Mutating a minibinder against an IraD/Gp25-like domain-containing protein

The starting design is a 67-residue minibinder that sits with its strands and loops mostly against the strands of its target, an IraD/Gp25-like domain-containing protein.

Target: MASFGVALPVTRNDVNGYTVIDDFKTLIKQNLKMLILTAPGERVMTPNFGVGVRNYLFQNVGSEVFSEIENKIREQVKRYLSGVTILQVKFDSTGIDRNTLGLSIFYSVSDIGITDLLKFTI

Starting design: SDYEEEERDIVFRGEIRRAIVFKDDDEIFILFEPGEDGGPEAYTVDELMEQFPDDDPLREYLERLLQ

Predicted complex (target, then binder):
Amino acid sequence: MASFGVALPVTRNDVNGYTVIDDFKTLIKQNLKMLILTAPGERVMTPNFGVGVRNYLFQNVGSEVFSEIENKIREQVKRYLSGVTILQVKFDSTGIDRNTLGLSIFYSVSDIGITDLLKFTI
Amino acid sequence: SDYEEEERDIVFRGEIRRAIVFKDDDEIFILFEPGEDGGPEAYTVDELMEQFPDDDPLREYLERLLQ
């Protein structure tokens, strides 16, 4: 059974392949969102876990901050989400004066051969 | 958030490129698979409309997506 990079247990419910794949897609998306939103030090057992995207925005408002966030996302995913590859990160800063930032992350999951999009507003 | 996705071939910069179209409530993204020269490229439909002239075959397809 191919390893799933988020340390999930191997599922044995192959009778409904759509349900199994959708469950994995949902879990990966939730784990990726958690990784992006968690700040380093928040997890006692794994203090290096997390991008801390909100901390970047409140500390750095120049155009360089988006490159720093993207580099951190790629580093964190490589470290904590085995089998997930970040394809591209897009930022929507049109609402930055209203304290909103859109984040769209395109990624692939090699073990199940999918490409997916995580999109949310900070 | 729910989105619709569709794989298709799209003429992009003079080449047929495999792409995934993601459509949600607010936006449509097109993610082109990498060519030999570069990595994957993601655009909003609005970004593509700004880059391509009105007579490019891509524009007709993009206009249909915006309906």

Binder residues F22, F29, L31 and A42 gather around target F106, while binder E5, D24 and E47 pair with target K25, K119 and K90, respectively. All structures and outcomes here are computed predictions, untested by experiment. Each design is compared with the template, the best design so far, and mutations are always in the binder.

I20, on the second strand, rests against target T115. Would you expect I20->H to help the binder engage? Yes, it is predicted to help. Histidine keeps that contact, and binder L31 now reaches target L87. A more polar side chain may suit the threonine, and H20 joins the template.

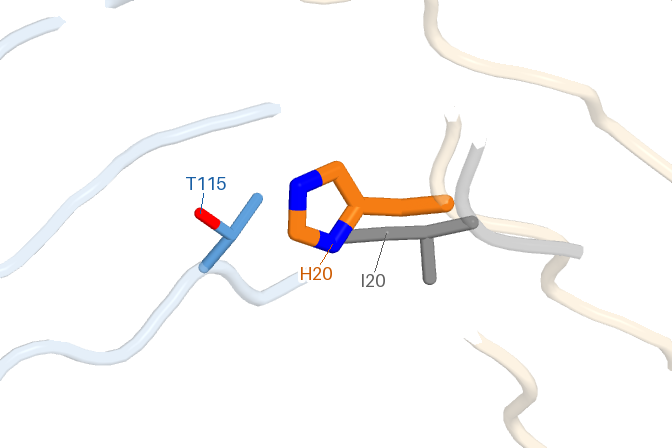
I20->H beside target T115, with the old side chain gray, the new one orange and the target residue blue. These views use one predicted model apiece and draw its polar contacts as dashes; only those that persist from model to model count as bonds in the text.

Loop residue P40 touches target L87 and hydrogen-bonds through its backbone to target Q88. Which binds more strongly, P40->Q or the template? The template does, by prediction. Glutamine keeps both contacts and also leans on Q88, while binder L31 leaves L87. These shifts do not clearly explain the decline.

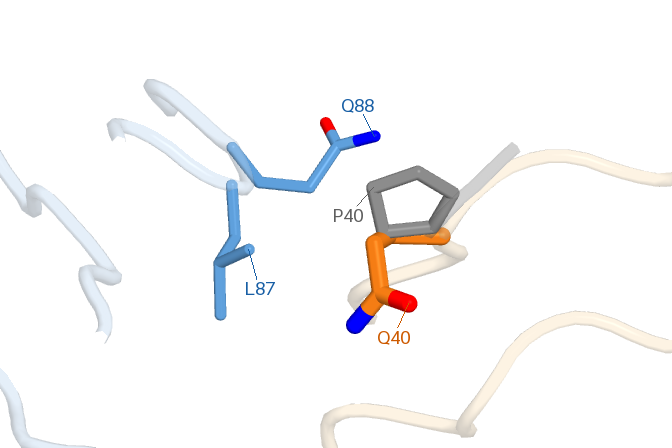
P40->Q with target L87 and Q88.

A42, on the fourth strand, nestles among target Q88, K90 and F106, with a backbone hydrogen bond to K90. Does A42->Y impair binding? Yes, predicted binding is severely impaired. No reliable bound arrangement emerges, which suggests that a tyrosine ring is too large for this space.

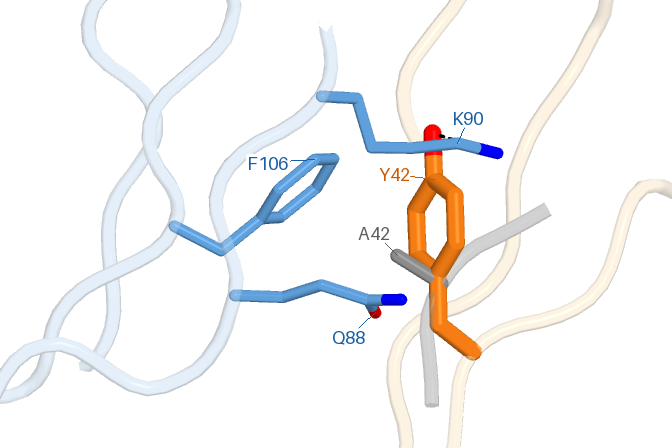
A42->Y with target Q88, K90 and F106.

Loop residue D26 only grazes target K119, while F29, on the third strand, spans target K90, S104, F106, L117 and K119. What happens to binding with D26->E and F29->L together? It is predicted to rise, and both enter the template. The longer E26 forms a salt bridge with K119, while L29 touches just K90 and F106. Binder P40 settles against target Q88, and binder A42 loses its hydrogen bond to K90. Better charge pairing or an easier fit could be responsible, but neither mutation can be credited alone.

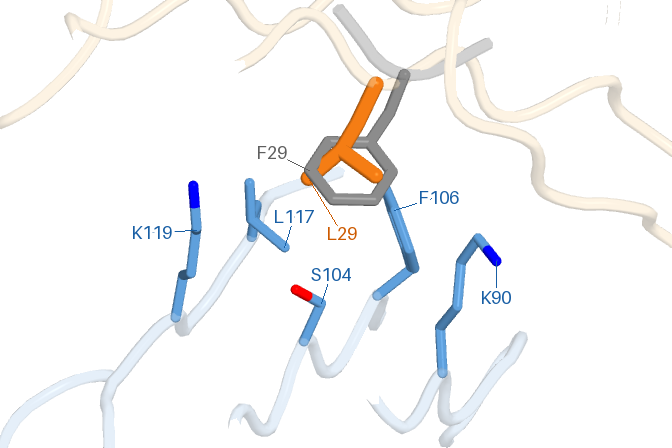
F29->L with target K90, S104, F106, L117 and K119.

H20 lies against target T115, and E26 pairs with target K119. Can I order H20->R with E26->Y without worrying about losing binding? No, binding is expected to drop sharply. The binder cannot be placed with confidence. Tyrosine removes a negative charge and arginine adds a positive one, plausibly a poor match for this lysine-rich surface, though their effects cannot be separated.

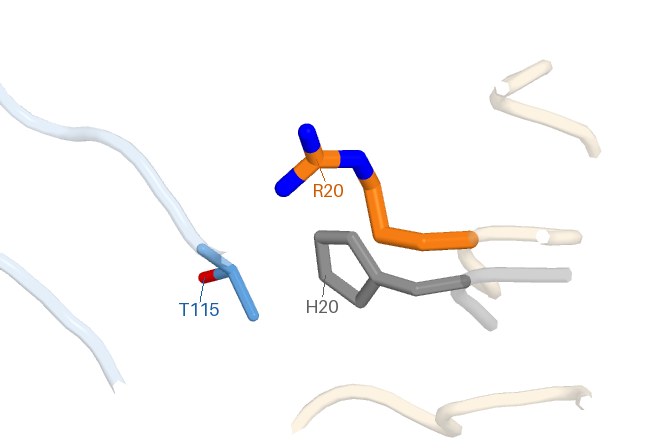
H20->R with target T115.

E5, on the first strand, forms a salt bridge with target K25 but lies near the similarly charged target D116. If my budget covers only improvements, does E5->Q qualify? It doesn't; predicted binding is about flat, so E5 stays. Glutamine hydrogen-bonds to the backbone of target T115, and the lost attraction may be offset by this bond and by reduced repulsion.

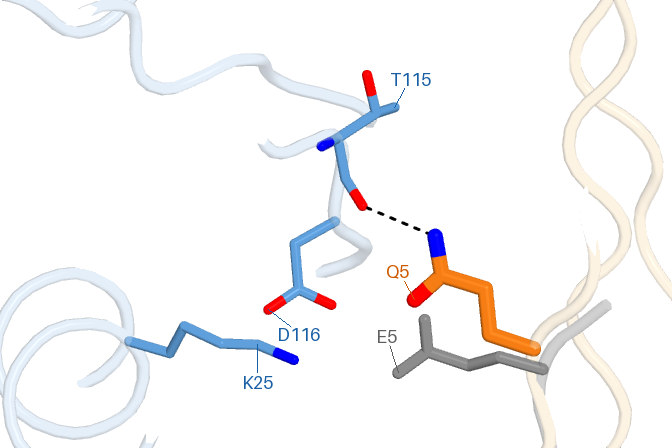
E5->Q with target K25, T115 and D116.

L29 sits against target K90 and F106. Would you expect L29->Y to help engagement? No, it is predicted to hinder it greatly. Tyrosine keeps F106 but leaves K90 for target L117 and K119, hydrogen-bonding to the latter. Binder A42 regains its bond to K90, but binder E27 loses a salt bridge with K119 and binder P40 draws away from target Q88. The ring may compete with E27 for the lysine.

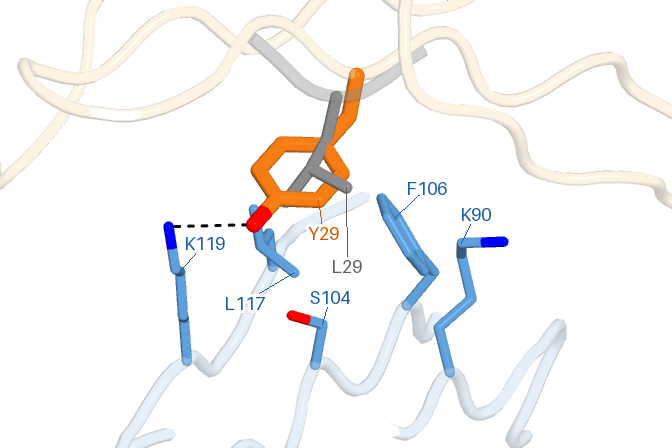
L29->Y with target K90, S104, F106, L117 and K119.

A42 touches target Q88, K90 and F106. How does A42->T rank against the template? The template is predicted to bind far more strongly. Threonine retains Q88 and F106 but loses K90, perhaps because its branched side chain prevents the strands from approaching closely.

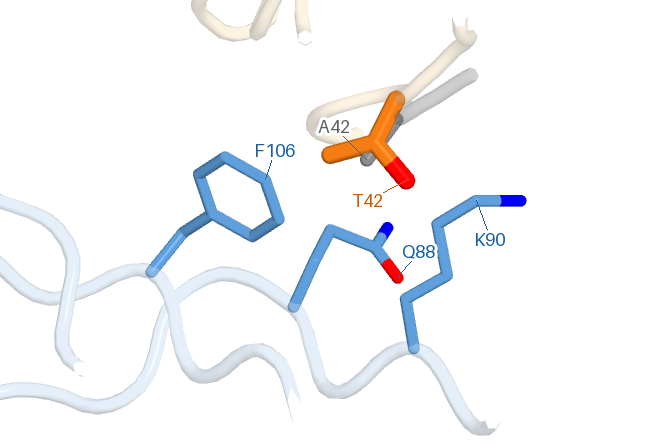
A42->T with target Q88, K90 and F106.

E5 still pairs with target K25, close to target D116. Does reversing its charge with E5->K impair binding? No, modelled binding is left essentially intact, and the template is unchanged. Like glutamine, lysine trades the salt bridge for a hydrogen bond to the backbone of target T115. Charge seems to matter little here.

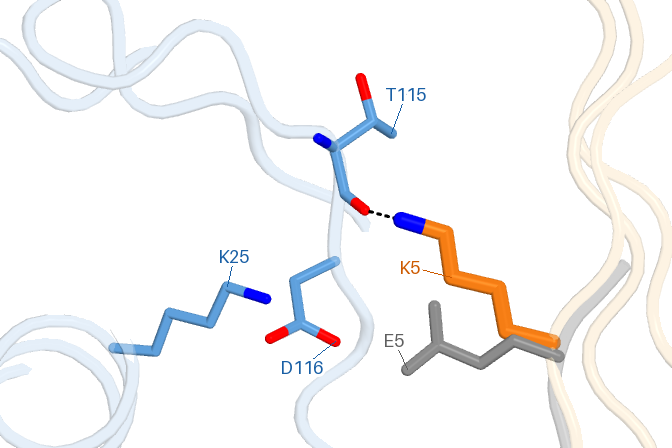
E5->K with target K25, T115 and D116.

F22, on the second strand, covers target F106, D116 and L117. What happens to binding in the F22->V design? It is predicted to fall steeply. No dependable complex is found, and valine is probably too short to fill the space that the ring occupies.

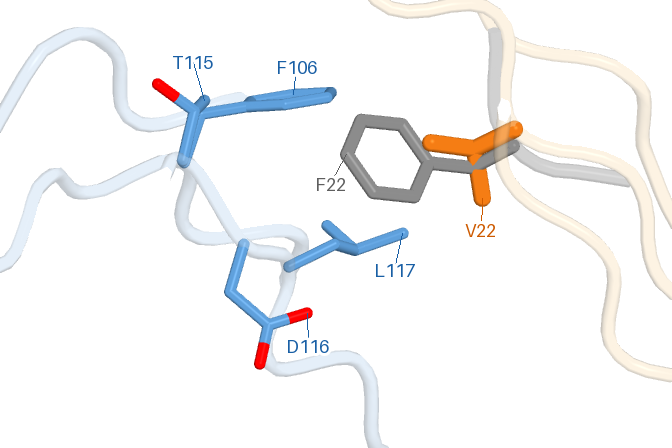
F22->V, laid onto the template's pose, with target F106, T115, D116 and L117.

L29 contacts target K90 and F106. Can I order L29->I without risking binding? No, a large drop is expected. Isoleucine keeps only F106. It matches leucine in size but branches nearer the backbone, so shape appears to count as well as hydrophobicity.

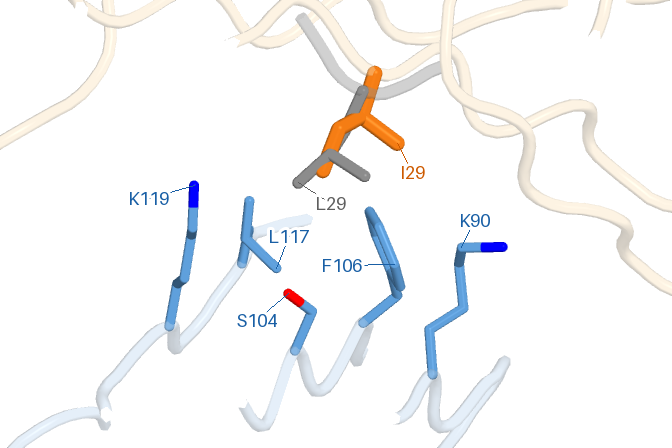
L29->I with target K90, S104, F106, L117 and K119.

I10, on the first strand, makes no lasting contact with the target. With money only for stronger binders, is I10->V worth buying? It is; predicted binding goes up, and V10 joins the template. Valine also lacks a steady contact, but binder Y3 gains a hydrogen bond to the backbone of target K119. The effect may be indirect, through the way the binder's fold settles.

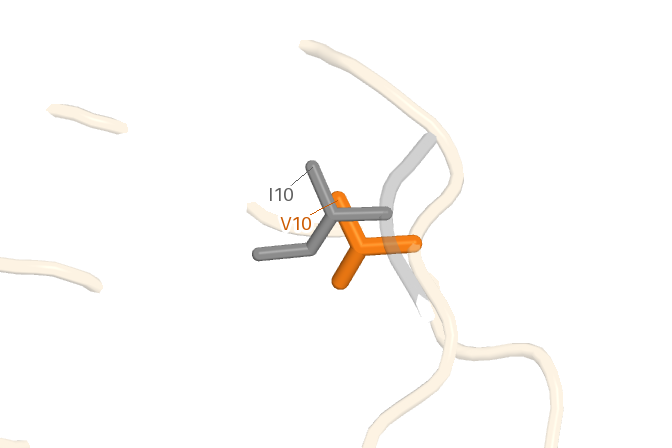
I10->V, with no target residue near enough to draw.

In this updated template, L29 still meets target K90 and F106. Would you expect L29->Y to help now? No, it is again predicted to hinder engagement. Tyrosine touches target F106, L117 and K119 and hydrogen-bonds to K119, while binder A42 gains packing and a backbone bond with K90. Binder Y3 and E27 both lose their bonds to K119, again suggesting competition for that residue.

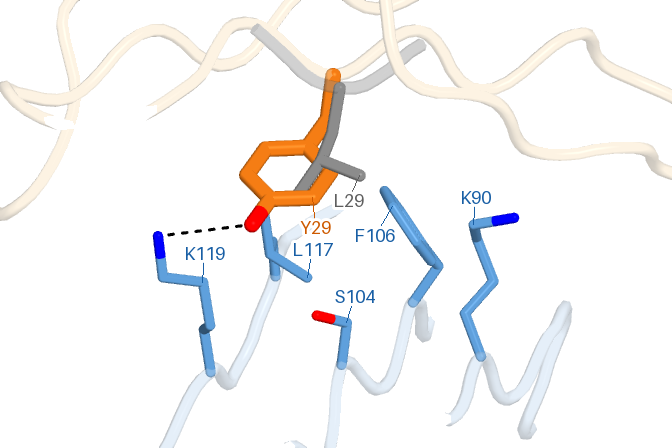
L29->Y in the V10 template, with target K90, S104, F106, L117 and K119.

P40 now rests on target L87 alone. Which binds more strongly, P40->Y or the template? The variant is predicted to be stronger and becomes the template. Y40 keeps L87 and makes a backbone hydrogen bond to target Q88, although binder E5, L31 and A42 lose their contacts with target K25, L87 and Q88, respectively. Glutamine makes similar contacts here yet fares worse, so the benefit may come from an aromatic ring covering the leucine.

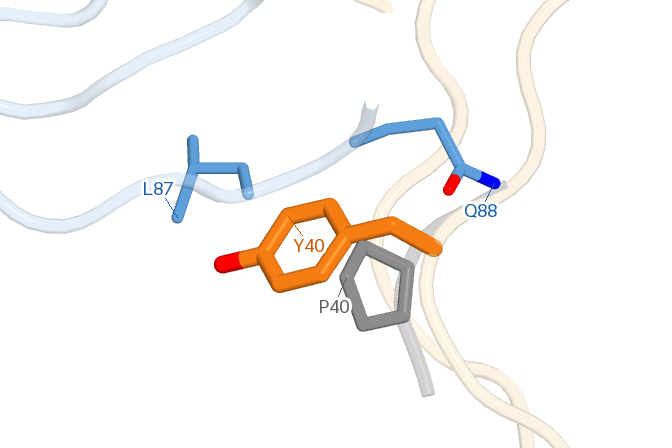
P40->Y with target L87 and Q88.

Loop residue D2 forms a salt bridge with target K29, and A42 touches target F106. Does combining D2->L with A42->E impair binding? Yes, predicted binding suffers badly. The binder's placement becomes uncertain. Leucine cannot pair with lysine, and glutamate may crowd position 42, so either or both could be to blame.

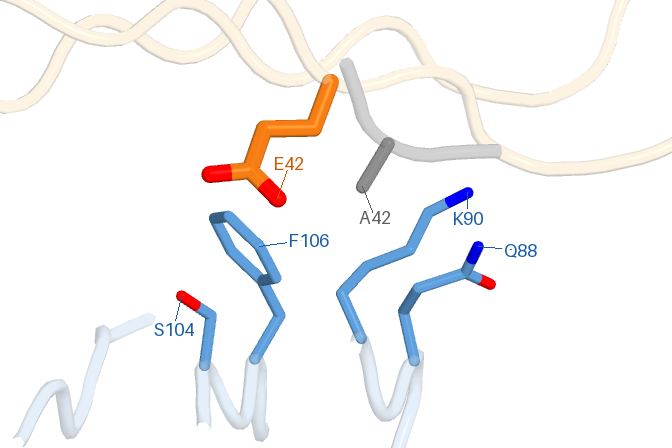
A42->E with target Q88, K90, S104 and F106.

Loop residue Y3 lies on target L117 and hydrogen-bonds to its backbone. What happens to binding with Y3->Q? It is expected to go down. Glutamine only brushes target K29, D116, L117 and K119. Binder E27 and L29 gain packing against K119, apparently too little to replace the tyrosine's hold.

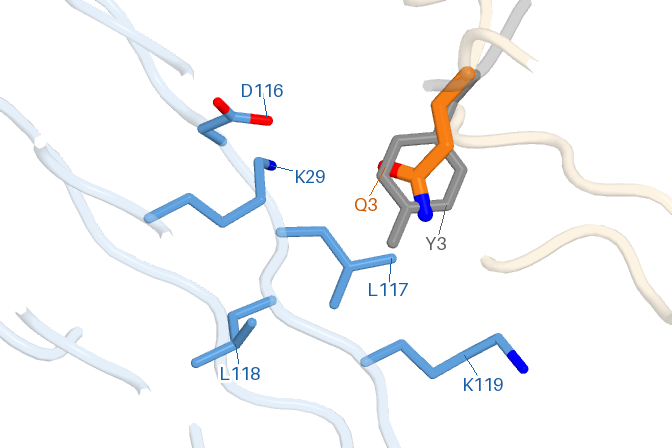
Y3->Q with target K29, D116, L117, L118 and K119.

The best design overall carries I10->V, I20->H, D26->E, F29->L and P40->Y. It is predicted to bind far better than the start, with a confidently modelled interface.

Final design: SDYEEEERDVVFRGEIRRAHVFKDDEEILILFEPGEDGGYEAYTVDELMEQFPDDDPLREYLERLLQ

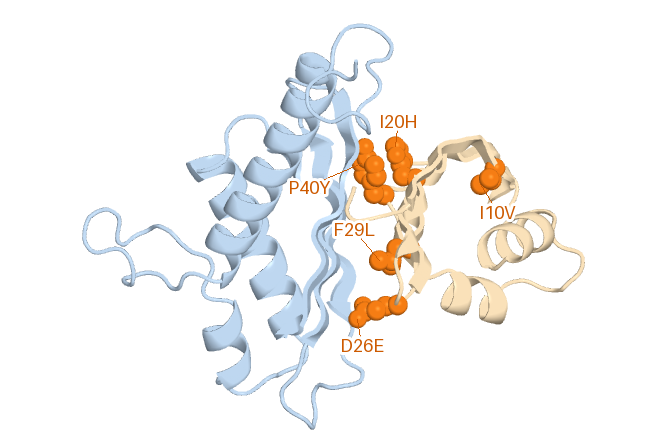
The final complex, with the target pale blue, the binder pale orange and side chains that differ from the start as orange spheres.

For this target, the predictions favor a closely fitted hydrophobic patch around target F106, made of binder L31, an aromatic ring at 22, leucine at 29 and a small alanine at 42. Around that patch they favor tyrosines at binder positions 3 and 40, against target L117 and L87, and histidine at 20, against target T115. Acidic side chains complete the modelled interface: binder D24, E26 and E27 meet target K119, D2 meets target K29, and E47 meets target K90.

Binder position 5 tolerates glutamate, glutamine or lysine, and valine is preferred to isoleucine at 10, away from the interface. The predictions argue against enlarging 42, giving up the rings at 3 or 22, placing tyrosine or isoleucine at 29, using glutamine at 40, and combining arginine at 20 with tyrosine at 26.